# A minibinder at the Met-and-arginine surface of a DUF192 protein

A methionine on a loop is the landmark of this site on a DUF192 domain-containing protein from Myxococcota. Acidic residues follow it along the loop, and several arginines lie nearby. The starting design was a 92-residue minibinder, and a script chose its mutations. All structures and outcomes were computed, and none was measured by experiment.

Target sequence: MASEAPPSAPPVAPGTCPKDPGGEGKLAHVRVGFPDARGTPSVDAELVTTSTQIERGLMYRMTMAEDAGMLFRLSERKEHTFWMHNTCLSLDMLFVEDDGLIVGVVERAAPLTDTIRSVGCPSKWVLEVNAGWARRHGVEPGQRLTIPSEARR

Starting binder: NSEEEELRKFLEEQQRQQAEQMLEAIIASKKGKKYEFPVEDEFQLDILKKIFSEEAKKRGLTLDFKVEYDPDYDELLVIVKLSDESLEKIRR

A model of the two together, with the target as the first chain:
């Protein structure tokens, strides 16, 4: 009956960021505001909207400016799952309803881990920022962020 | 060699790639954005400063470092930006 299953891939020391295979085009930037957060910060986010762009996400990036991020516009409102496949940054993931309500935060997702992350609530957007950014600015579920109109086109 | 030496080699390689990407992004954008790098202790901090300074120097640039304690994670947070002089240089 029982077969020996390998443990879920032990996190190899994240020593080798995979080489970028190329092919990413230029992405639009939008500014996402946090009117309920400490200091009312904003994020300069690259906007991804196509399945190819969403699938790649922040893969292969080794740095990101303190106020930078990536805004994922998802096609369906449902419980979405994200992972850190080929992703060399450590990130916070903010799961957001279409009206800007933050429904969940995954803090400090470890680089190069294929663990599936979700927050158990439907969402239409995900915003990824540098790890620790959400806590440092007092960003919590139940707050609203501002999705600018250009991100909706 | 020792586990410490193996860790040092790993950190140097990772941080060199980080510095290269950061500097290329700053040079391309010509913006004086700040970048944040958490490190666990003074050992990692010293390596980061050395490697980042080396990569900047290869490009004729200098960096400013600010180190803050992050109580939320009990870590040091290294804030890196291009010096004002270097930023002016790349904007010409």
């Amino acid at each position: 009956m029982a077969s020996e299953a390998p443990p879920s891939a032990p996190p190899v020391a994240p020593g080798t960021c995979p080489k970028d295979p190329g092919g990413e085009g230029k992405l639009a930037h939008v500014r996402v505001g946090f009117p309920d957060a400490r200091g009312t910060p904003s994020v300069d986010a690259e906007l991804v909207t196509t399945s190819t762009q969403i699938e790649r996400g922040l893969m292969y990036r080794m740095t990101m400016a303190e106020d930078a991020g990536m805004l994922f516009r998802l096609s369906e409102r449902k419980e979405h799952t994200f992972w850190m496949h080929n992703t060399c940054l450590s990130l916070d993931m903010l799961f957001v309803e279409d009206d800007g309500l933050i429904v969940g935060v995954v803090e400090r997702a470890a680089p190069l881990t294929d663990t599936i992350r979700s927050v158990g609530c439907p969402s239409k957007w995900v915003l990824e920022v540098n790890a620790g950014w959400a806590r440092r600015h007092g960003v919590e579920p139940g707050q609203r962020l501002t999705i600018p109109s250009e991100a909706r086109r | 060699n020792s586990e410490e030496e193996e860790l040092r080699k790993f950190l140097e390689e990772q941080q060199r790639q980080q510095a290269e990407q950061m500097l290329e992004a700053i040079i391309a954008s010509k913006k004086g954005k700040k970048y944040e790098f958490p490190v666990e202790d003074e050992f990692q901090l010293d390596i980061l400063k050395k490697i980042f300074s080396e990569e900047a120097k290869k490009r004729g640039l200098t960096l400013d470092f600010k180190v803050e304690y992050d109580p939320d994670y009990d870590e040091l947070l290294v804030i890196v930006k291009l010096s004002d002089e270097s930023l002016e240089k790349i904007r010409r």

The binder laid its first helix against the target's Met62 and Thr63, and its first strand along target residues 63 to 66. A later binder loop reached the target's Glu107, Arg108 and Arg135. Each round was compared with the template, the best design up to that point.

## The interface rim and the first helix

The first round, K34A+E75Q, changed binder Lys34, which lay against the target's Glu66 and shared a backbone hydrogen bond with it, and Glu75, which formed a salt bridge with target Arg108. The binder was predicted to bind about as strongly as before. Ala34 kept no steady contact and Gln75 only grazed target Pro10, so the lost interactions seemed dispensable here. The template stayed.

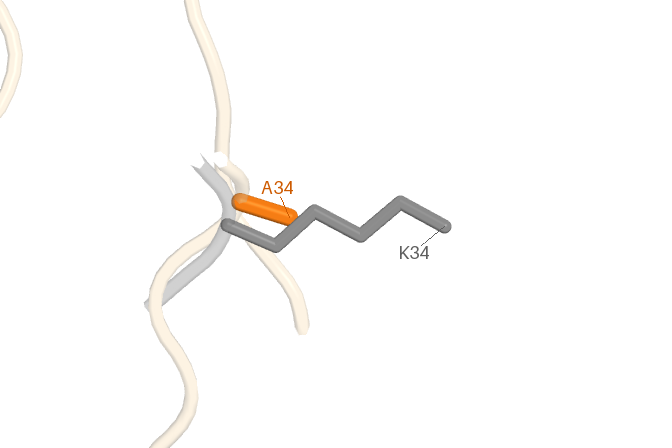
K34A, with the old binder overlaid on the new pose and no target residue near enough to draw; close-ups show old side chains in gray, new ones in orange and target residues in blue. Here and below, any dashes link polar atoms that lie close in one sampled model; only those that persist from model to model count as bonds in the text.

F10L+G32P changed binder Phe10, in the first helix, and Gly32, in a loop, neither in steady contact with the target. The variant was expected to bind much more strongly and became the template. The new residues made no steady contact either, but the pose shifted and binder Asp72 gained a backbone hydrogen bond with target Arg135. Proline may have stiffened the loop, though neither mutation can be credited alone.

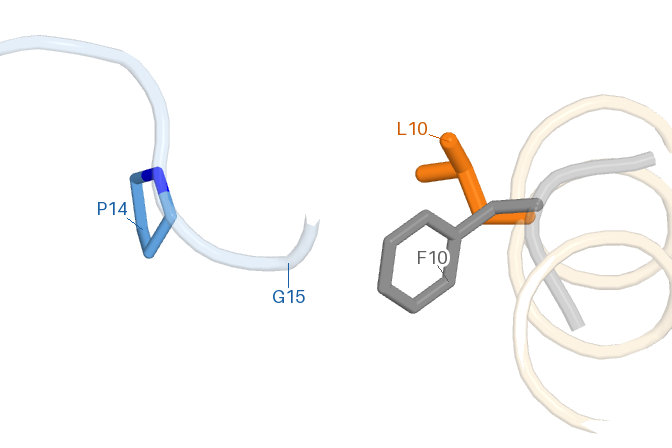
F10L, with target Pro14 and Gly15.

L7V+P38E also altered binder residues without steady target contacts, Leu7 in the first helix and Pro38 in the first strand. The computed effect was strongly unfavorable. The binder adopted a different pose, with Glu38 against target Pro10. Valine's poor fit to helices or the loss of proline's rigidity could have contributed.

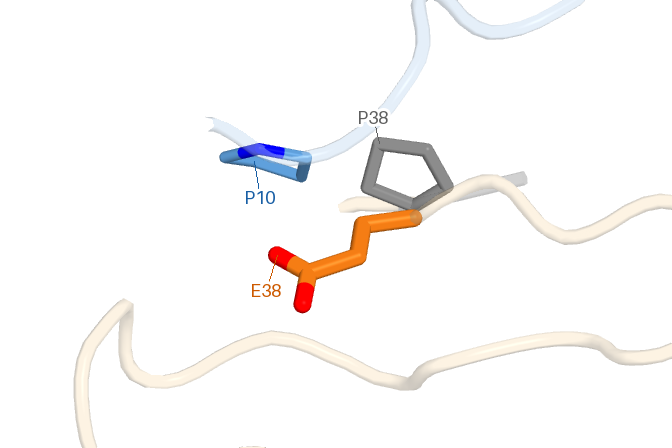
P38E by target Pro10, with the old binder overlaid on the new pose.

K34W+D72N replaced binder Lys34, backbone-bonded to target Glu66, and Asp72, which rested against target Arg135 and made the backbone hydrogen bond there. The modelled complex seemed far more loosely bound, and the binder could not be placed reliably. Added bulk at 34 or lost negative charge beside the arginine might have been responsible.

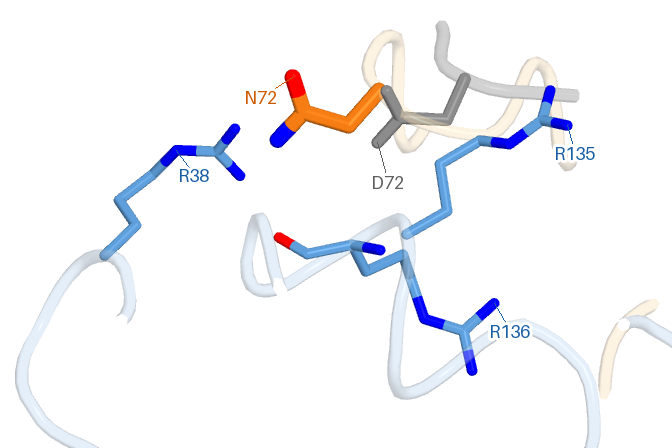
D72N overlaid on the earlier pose, with target Arg38, Arg135 and Arg136.

Q14A trimmed a glutamine in the binder's first helix that only brushed target Met62. This was predicted to leave a much weaker binder. Ala14 still brushed Met62, and binder Lys34 gained contact with target Glu66. The contacts did not explain so large a loss.

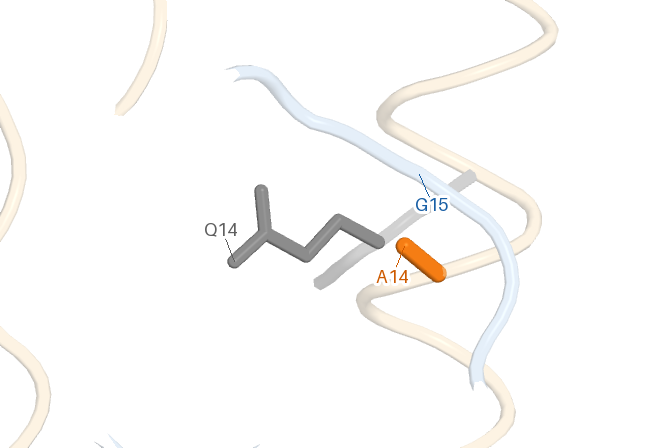
Q14A, with target Gly15.

## The acidic patch and its neighbors

Next came K33L+E36Y. Binder Lys33 formed salt bridges with target Asp44 and Asp67 and touched Ala65, though it sat near the like-charged Arg31. Binder Glu36 paired with target Arg136 but lay against the like-charged Glu66. Predicted binding was much weaker, and no dependable pose emerged. Leucine could not have replaced the lysine's salt bridges, a plausible cause.

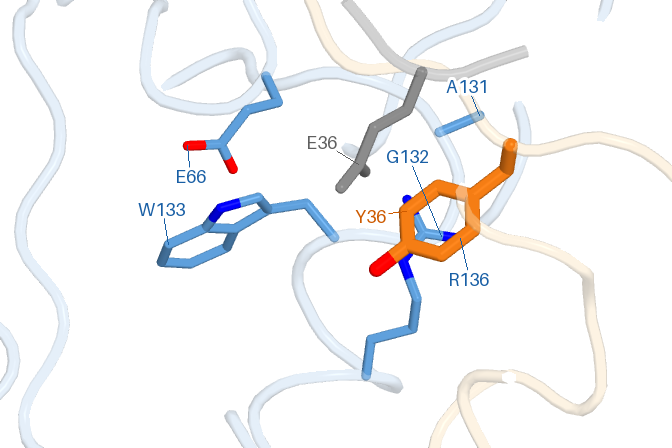
E36Y overlaid on the earlier pose, with target Glu66, Trp133 and Arg136.

K33V+E36R changed the same binder pair, again removing their salt bridges to the target. This variant was also expected to bind far more weakly than the template, and its placement was uncertain. Arg36 might have complemented target Glu66 but would also have faced Arg136, while Val33 offered the aspartates no charge.

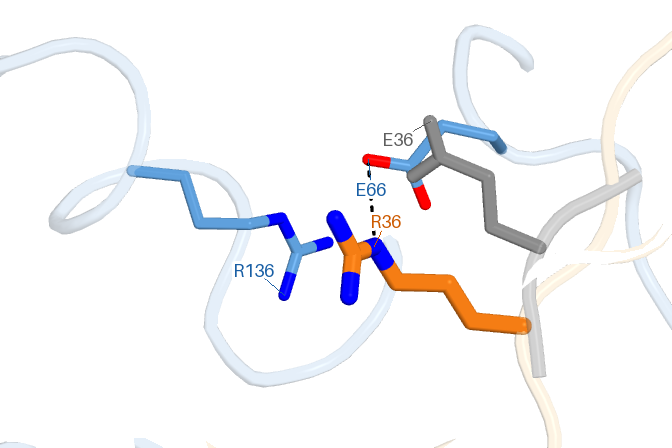
E36R, with target Glu66 and Arg136.

K33F+Y73I replaced that binder lysine along with loop residue Tyr73, which hydrogen-bonded to target Glu107 and lay against Arg108, Gly132 and Arg135. The computational call was strongly unfavorable. In a different pose, Phe33 met target Thr63 and Ile73 had no steady partner. Every hydrophobic replacement of Lys33 had fared badly, suggesting that its charge mattered, although each came with another mutation.

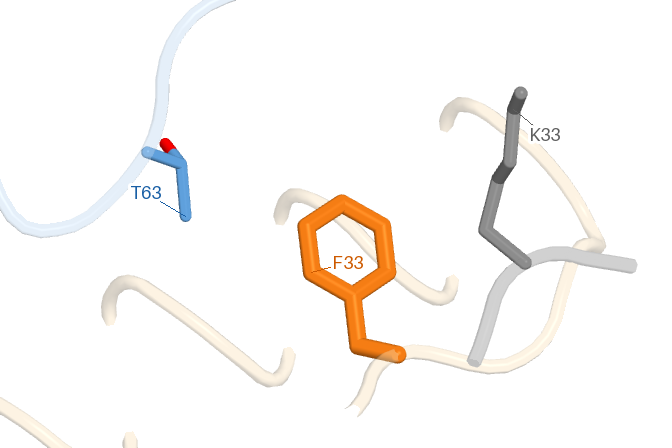
K33F by target Thr63, with the old binder overlaid on the new pose.

## The Met62 loop and the arginines

In Q21L+D70Q, the binder gave up helix residue Gln21, which touched target Met62 and hydrogen-bonded to its backbone, and Asp70, a second-strand residue salt-bridged to target Arg136. The complex seemed more loosely bound in the model. Leu21 still touched Met62 but could not make the hydrogen bond, and Gln70 lost steady contact. Binder Asp72 also let go of target Arg135, and Tyr73 lost its bond to Glu107, so the damage apparently spread into the adjoining loop.

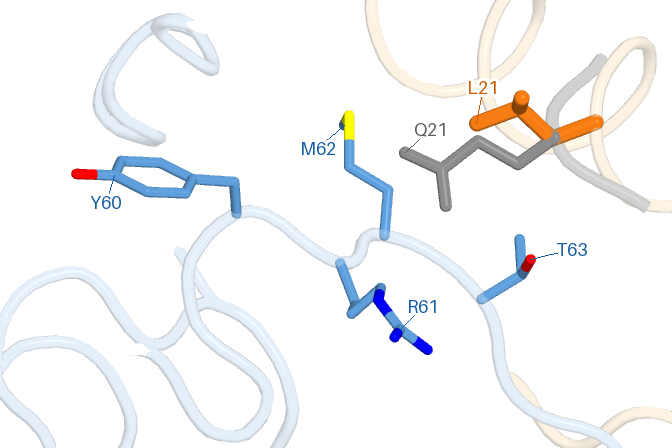
Q21L, with target Tyr60, Arg61, Met62 and Thr63.

Q21I+Y35I changed Gln21 again, together with binder Tyr35, whose ring lay along target Thr63, Met64 and Ala65. The swap was predicted to make a far weaker binder. The pose changed, with Ile21 against target Gly33, Pro35 and Thr40, and Ile35 only skimming that region. The lost hydrogen bond and aromatic surface had probably helped hold the binder on the Met62 loop.

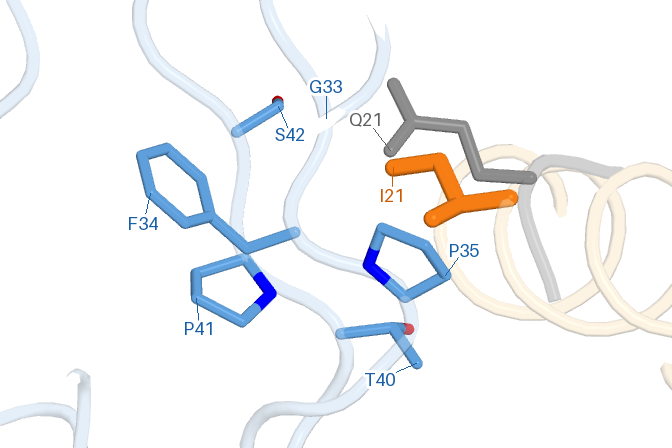
Q21I by target Gly33, Pro35 and Thr40, with the old binder overlaid on the new pose.

E36L changed only the first-strand glutamate of the binder that lay between target Glu66 and its salt-bridge partner, target Arg136. The binder was predicted to bind more strongly, and this became the template. Leu36 kept the contact with Glu66, so relieving the repulsion apparently outweighed losing the salt bridge. That also pointed toward Lys33 in the earlier paired losses, though Tyr36 and Arg36 were never tested alone.

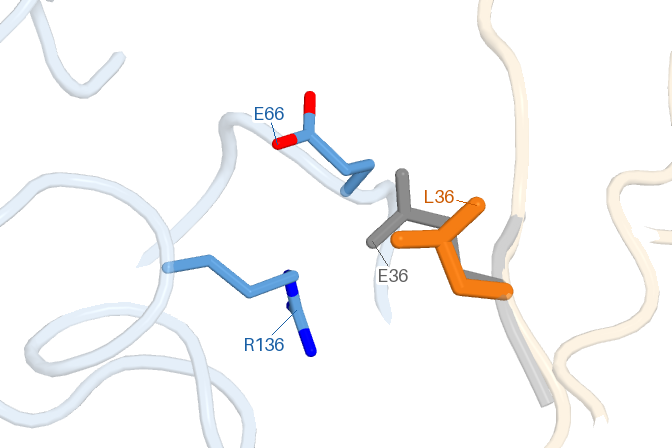
E36L, with target Glu66 and Arg136.

Q21R+D70I removed binder Gln21's hydrogen bond to the target's Met62 backbone and Asp70's salt bridge to target Arg136. Much weaker binding than the template's was expected, and the model found no reliable arrangement. Arginine can donate hydrogen bonds but may have been too long, and isoleucine could not balance a positive charge.

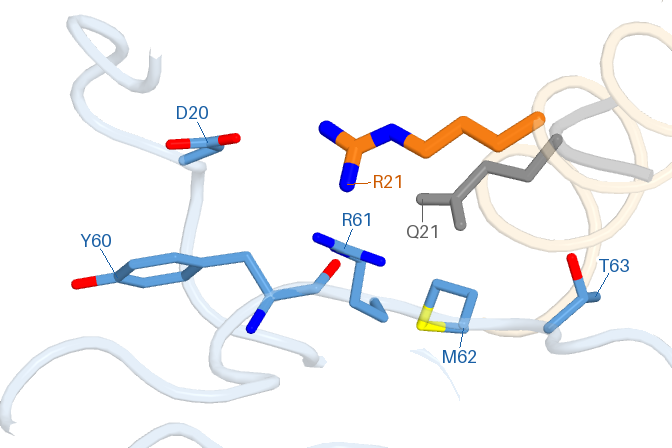
Q21R overlaid on the earlier pose, with target Asp20 and Tyr60 through Thr63.

## The helix face and the binder's strands

Q14Y+Q18M replaced two glutamines on the binder's first helix. Gln14 by then touched target Pro14 and Gly15, and Gln18 lay against target Met62 and Thr63. The predicted effect was favorable, and both were carried forward. Tyr14 contacted target Pro14 and Met62 and hydrogen-bonded to the backbone of Cys88, while Met18 kept its predecessor's partners. Both plausibly suited this partly nonpolar surface, but their contributions were not separated.

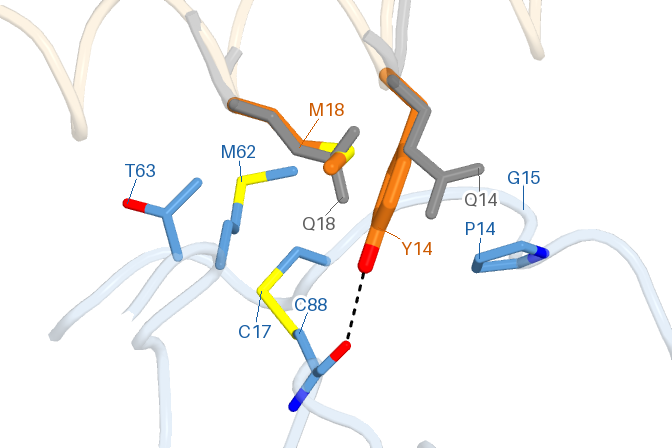
Q14Y+Q18M, with target Pro14, Met62, Thr63 and Cys88.

Y35F+D72E made conservative changes to binder Tyr35, along target residues 63 to 65, and Asp72, against target Arg135. The modelled complex seemed far more loosely bound, with no trustworthy pose. The tyrosine's hydroxyl or the aspartate's short reach may have mattered, but the pairing left open which.

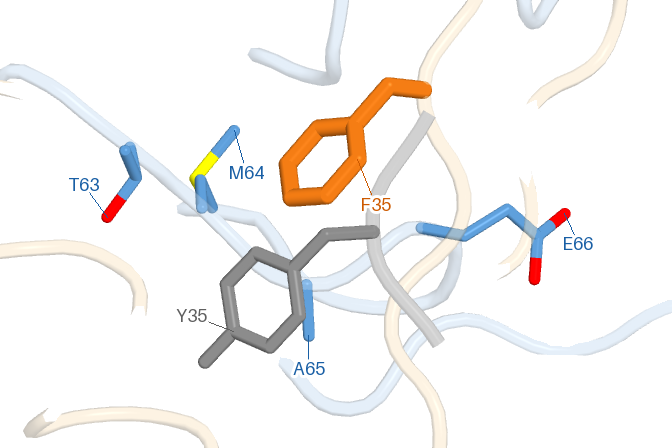
Y35F overlaid on the earlier pose, with target Thr63 through Glu66.

Y14M+E75Q replaced binder Tyr14, with its ring contacts and bond to target Cys88, and third-strand Glu75, salt-bridged to target Arg108. This was predicted to give a weaker binder. Met14 still touched target Pro14 and Met62 but lacked the hydrogen bond, while Gln75 hydrogen-bonded to Arg108. At target Arg135, binder Asp72 lost its backbone bond and Tyr73 its contact. Since E75Q had been tolerated in the first round, losing the tyrosine was the likelier cause.

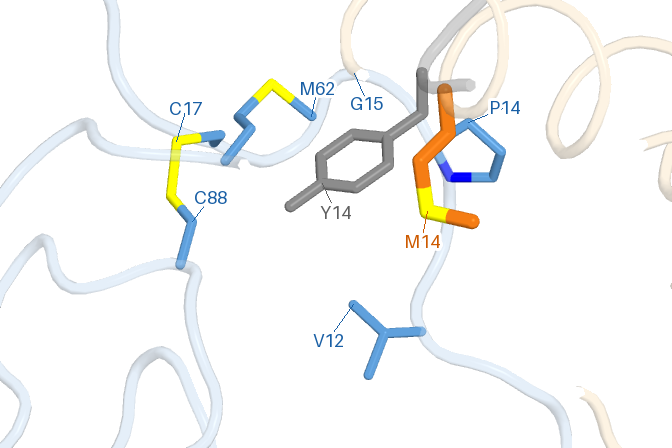
Y14M, with target Pro14, Met62 and Cys88.

K34R+D70R put arginines in place of binder Lys34, backbone-bonded to target Glu66, and Asp70, paired with target Arg136. Predicted binding was much weaker. Arg34 kept the backbone bond and added a salt bridge to Glu66, but Arg70 faced the like-charged Arg136, and binder Asp72 lost its bond to target Arg135. Repulsion probably outweighed the new ion pair.

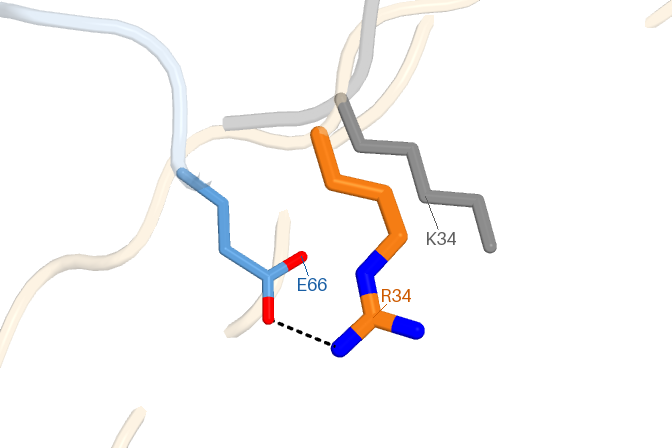
K34R, with target Glu66.

F37K replaced a first-strand phenylalanine of the binder that rested on target Thr63. The variant was expected to bind more weakly than the template. Lys37 only grazed target Met62 and Thr63. Binder Leu11 gained contact with target Pro14, but binder Lys33 lost its salt bridge to Asp44. A flexible, charged chain was presumably a poor substitute for the ring.

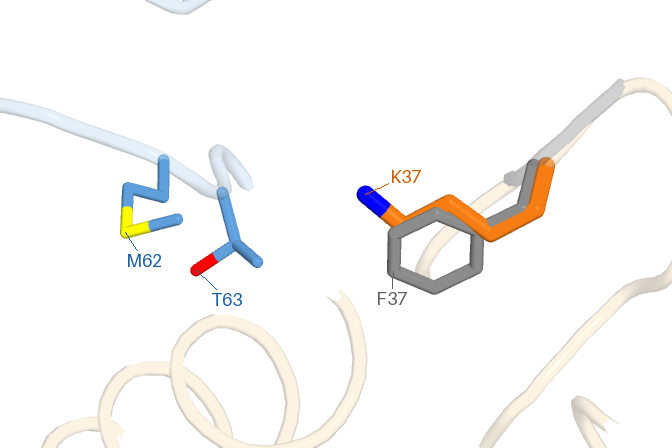
F37K, with target Met62 and Thr63.

L77I moved the side-chain branch of a third-strand binder residue that lay against target Arg136. The computed effect was strongly unfavorable. Ile77 had no steady contact and the pose shifted, breaking the binder's Asp70 salt bridge, Asp72 backbone bond and Phe37 contact. New contacts, including binder Gln21 with the target's Thr63 backbone and Tyr73 with Arg136, did not compensate. Leucine's shape seemed to help seat the binder.

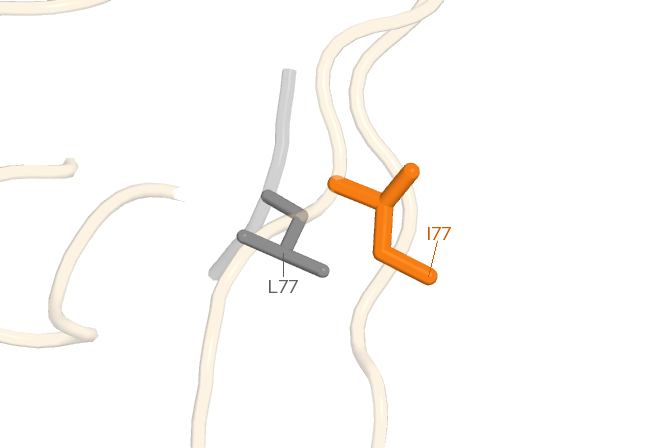
L77I, with the old binder overlaid on the new pose and no target residue near enough to draw.

## What the target asks of a binder

The best design carried F10L+Q14Y+Q18M+G32P+E36L. It was predicted to bind far more strongly than the starting design, with a confidently modelled interface.

Final binder: NSEEEELRKLLEEYQRQMAEQMLEAIIASKKPKKYLFPVEDEFQLDILKKIFSEEAKKRGLTLDFKVEYDPDYDELLVIVKLSDESLEKIRR

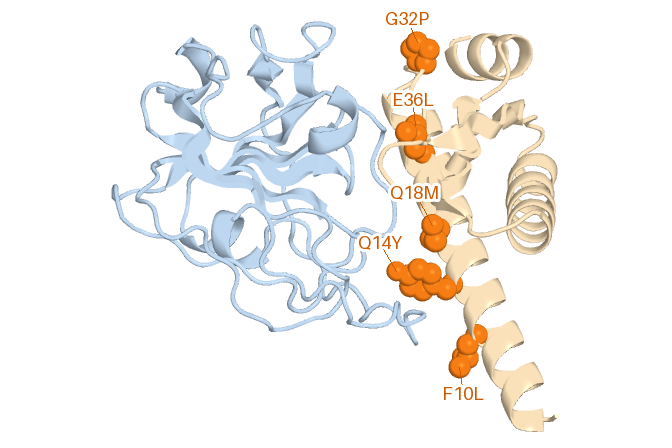
The final complex, with the target pale blue, the binder pale orange and side chains that differ from the start as orange spheres.

Around the target's Met62 and Thr63, the predictions favored nonpolar contact combined with hydrogen bonds to backbone. On the binder, that meant Tyr14 reaching target Cys88, accompanied by Met18, with Gln21 bonding to target Tyr60 and Met62, and aromatic Tyr35 and Phe37 along the loop. Leu10 and Pro32 were favored as a pair, apparently through the pose.

They also favored matched charges: binder Lys33 at target Asp44 and Asp67, neutral Leu36 beside target Glu66, and Asp70 with Leu77 at target Arg136. Binder Asp72 and Tyr73 covered target Arg135 and Glu107, while the Glu75 salt bridge appeared less essential. Much of this rested on paired mutations.

The models argued against an acid at binder position 36, a base at 70, hydrophobic residues at 21 or 33, alanine at 14 and lysine at 37. Even leucine to isoleucine at 77 was enough to unseat the predicted interface.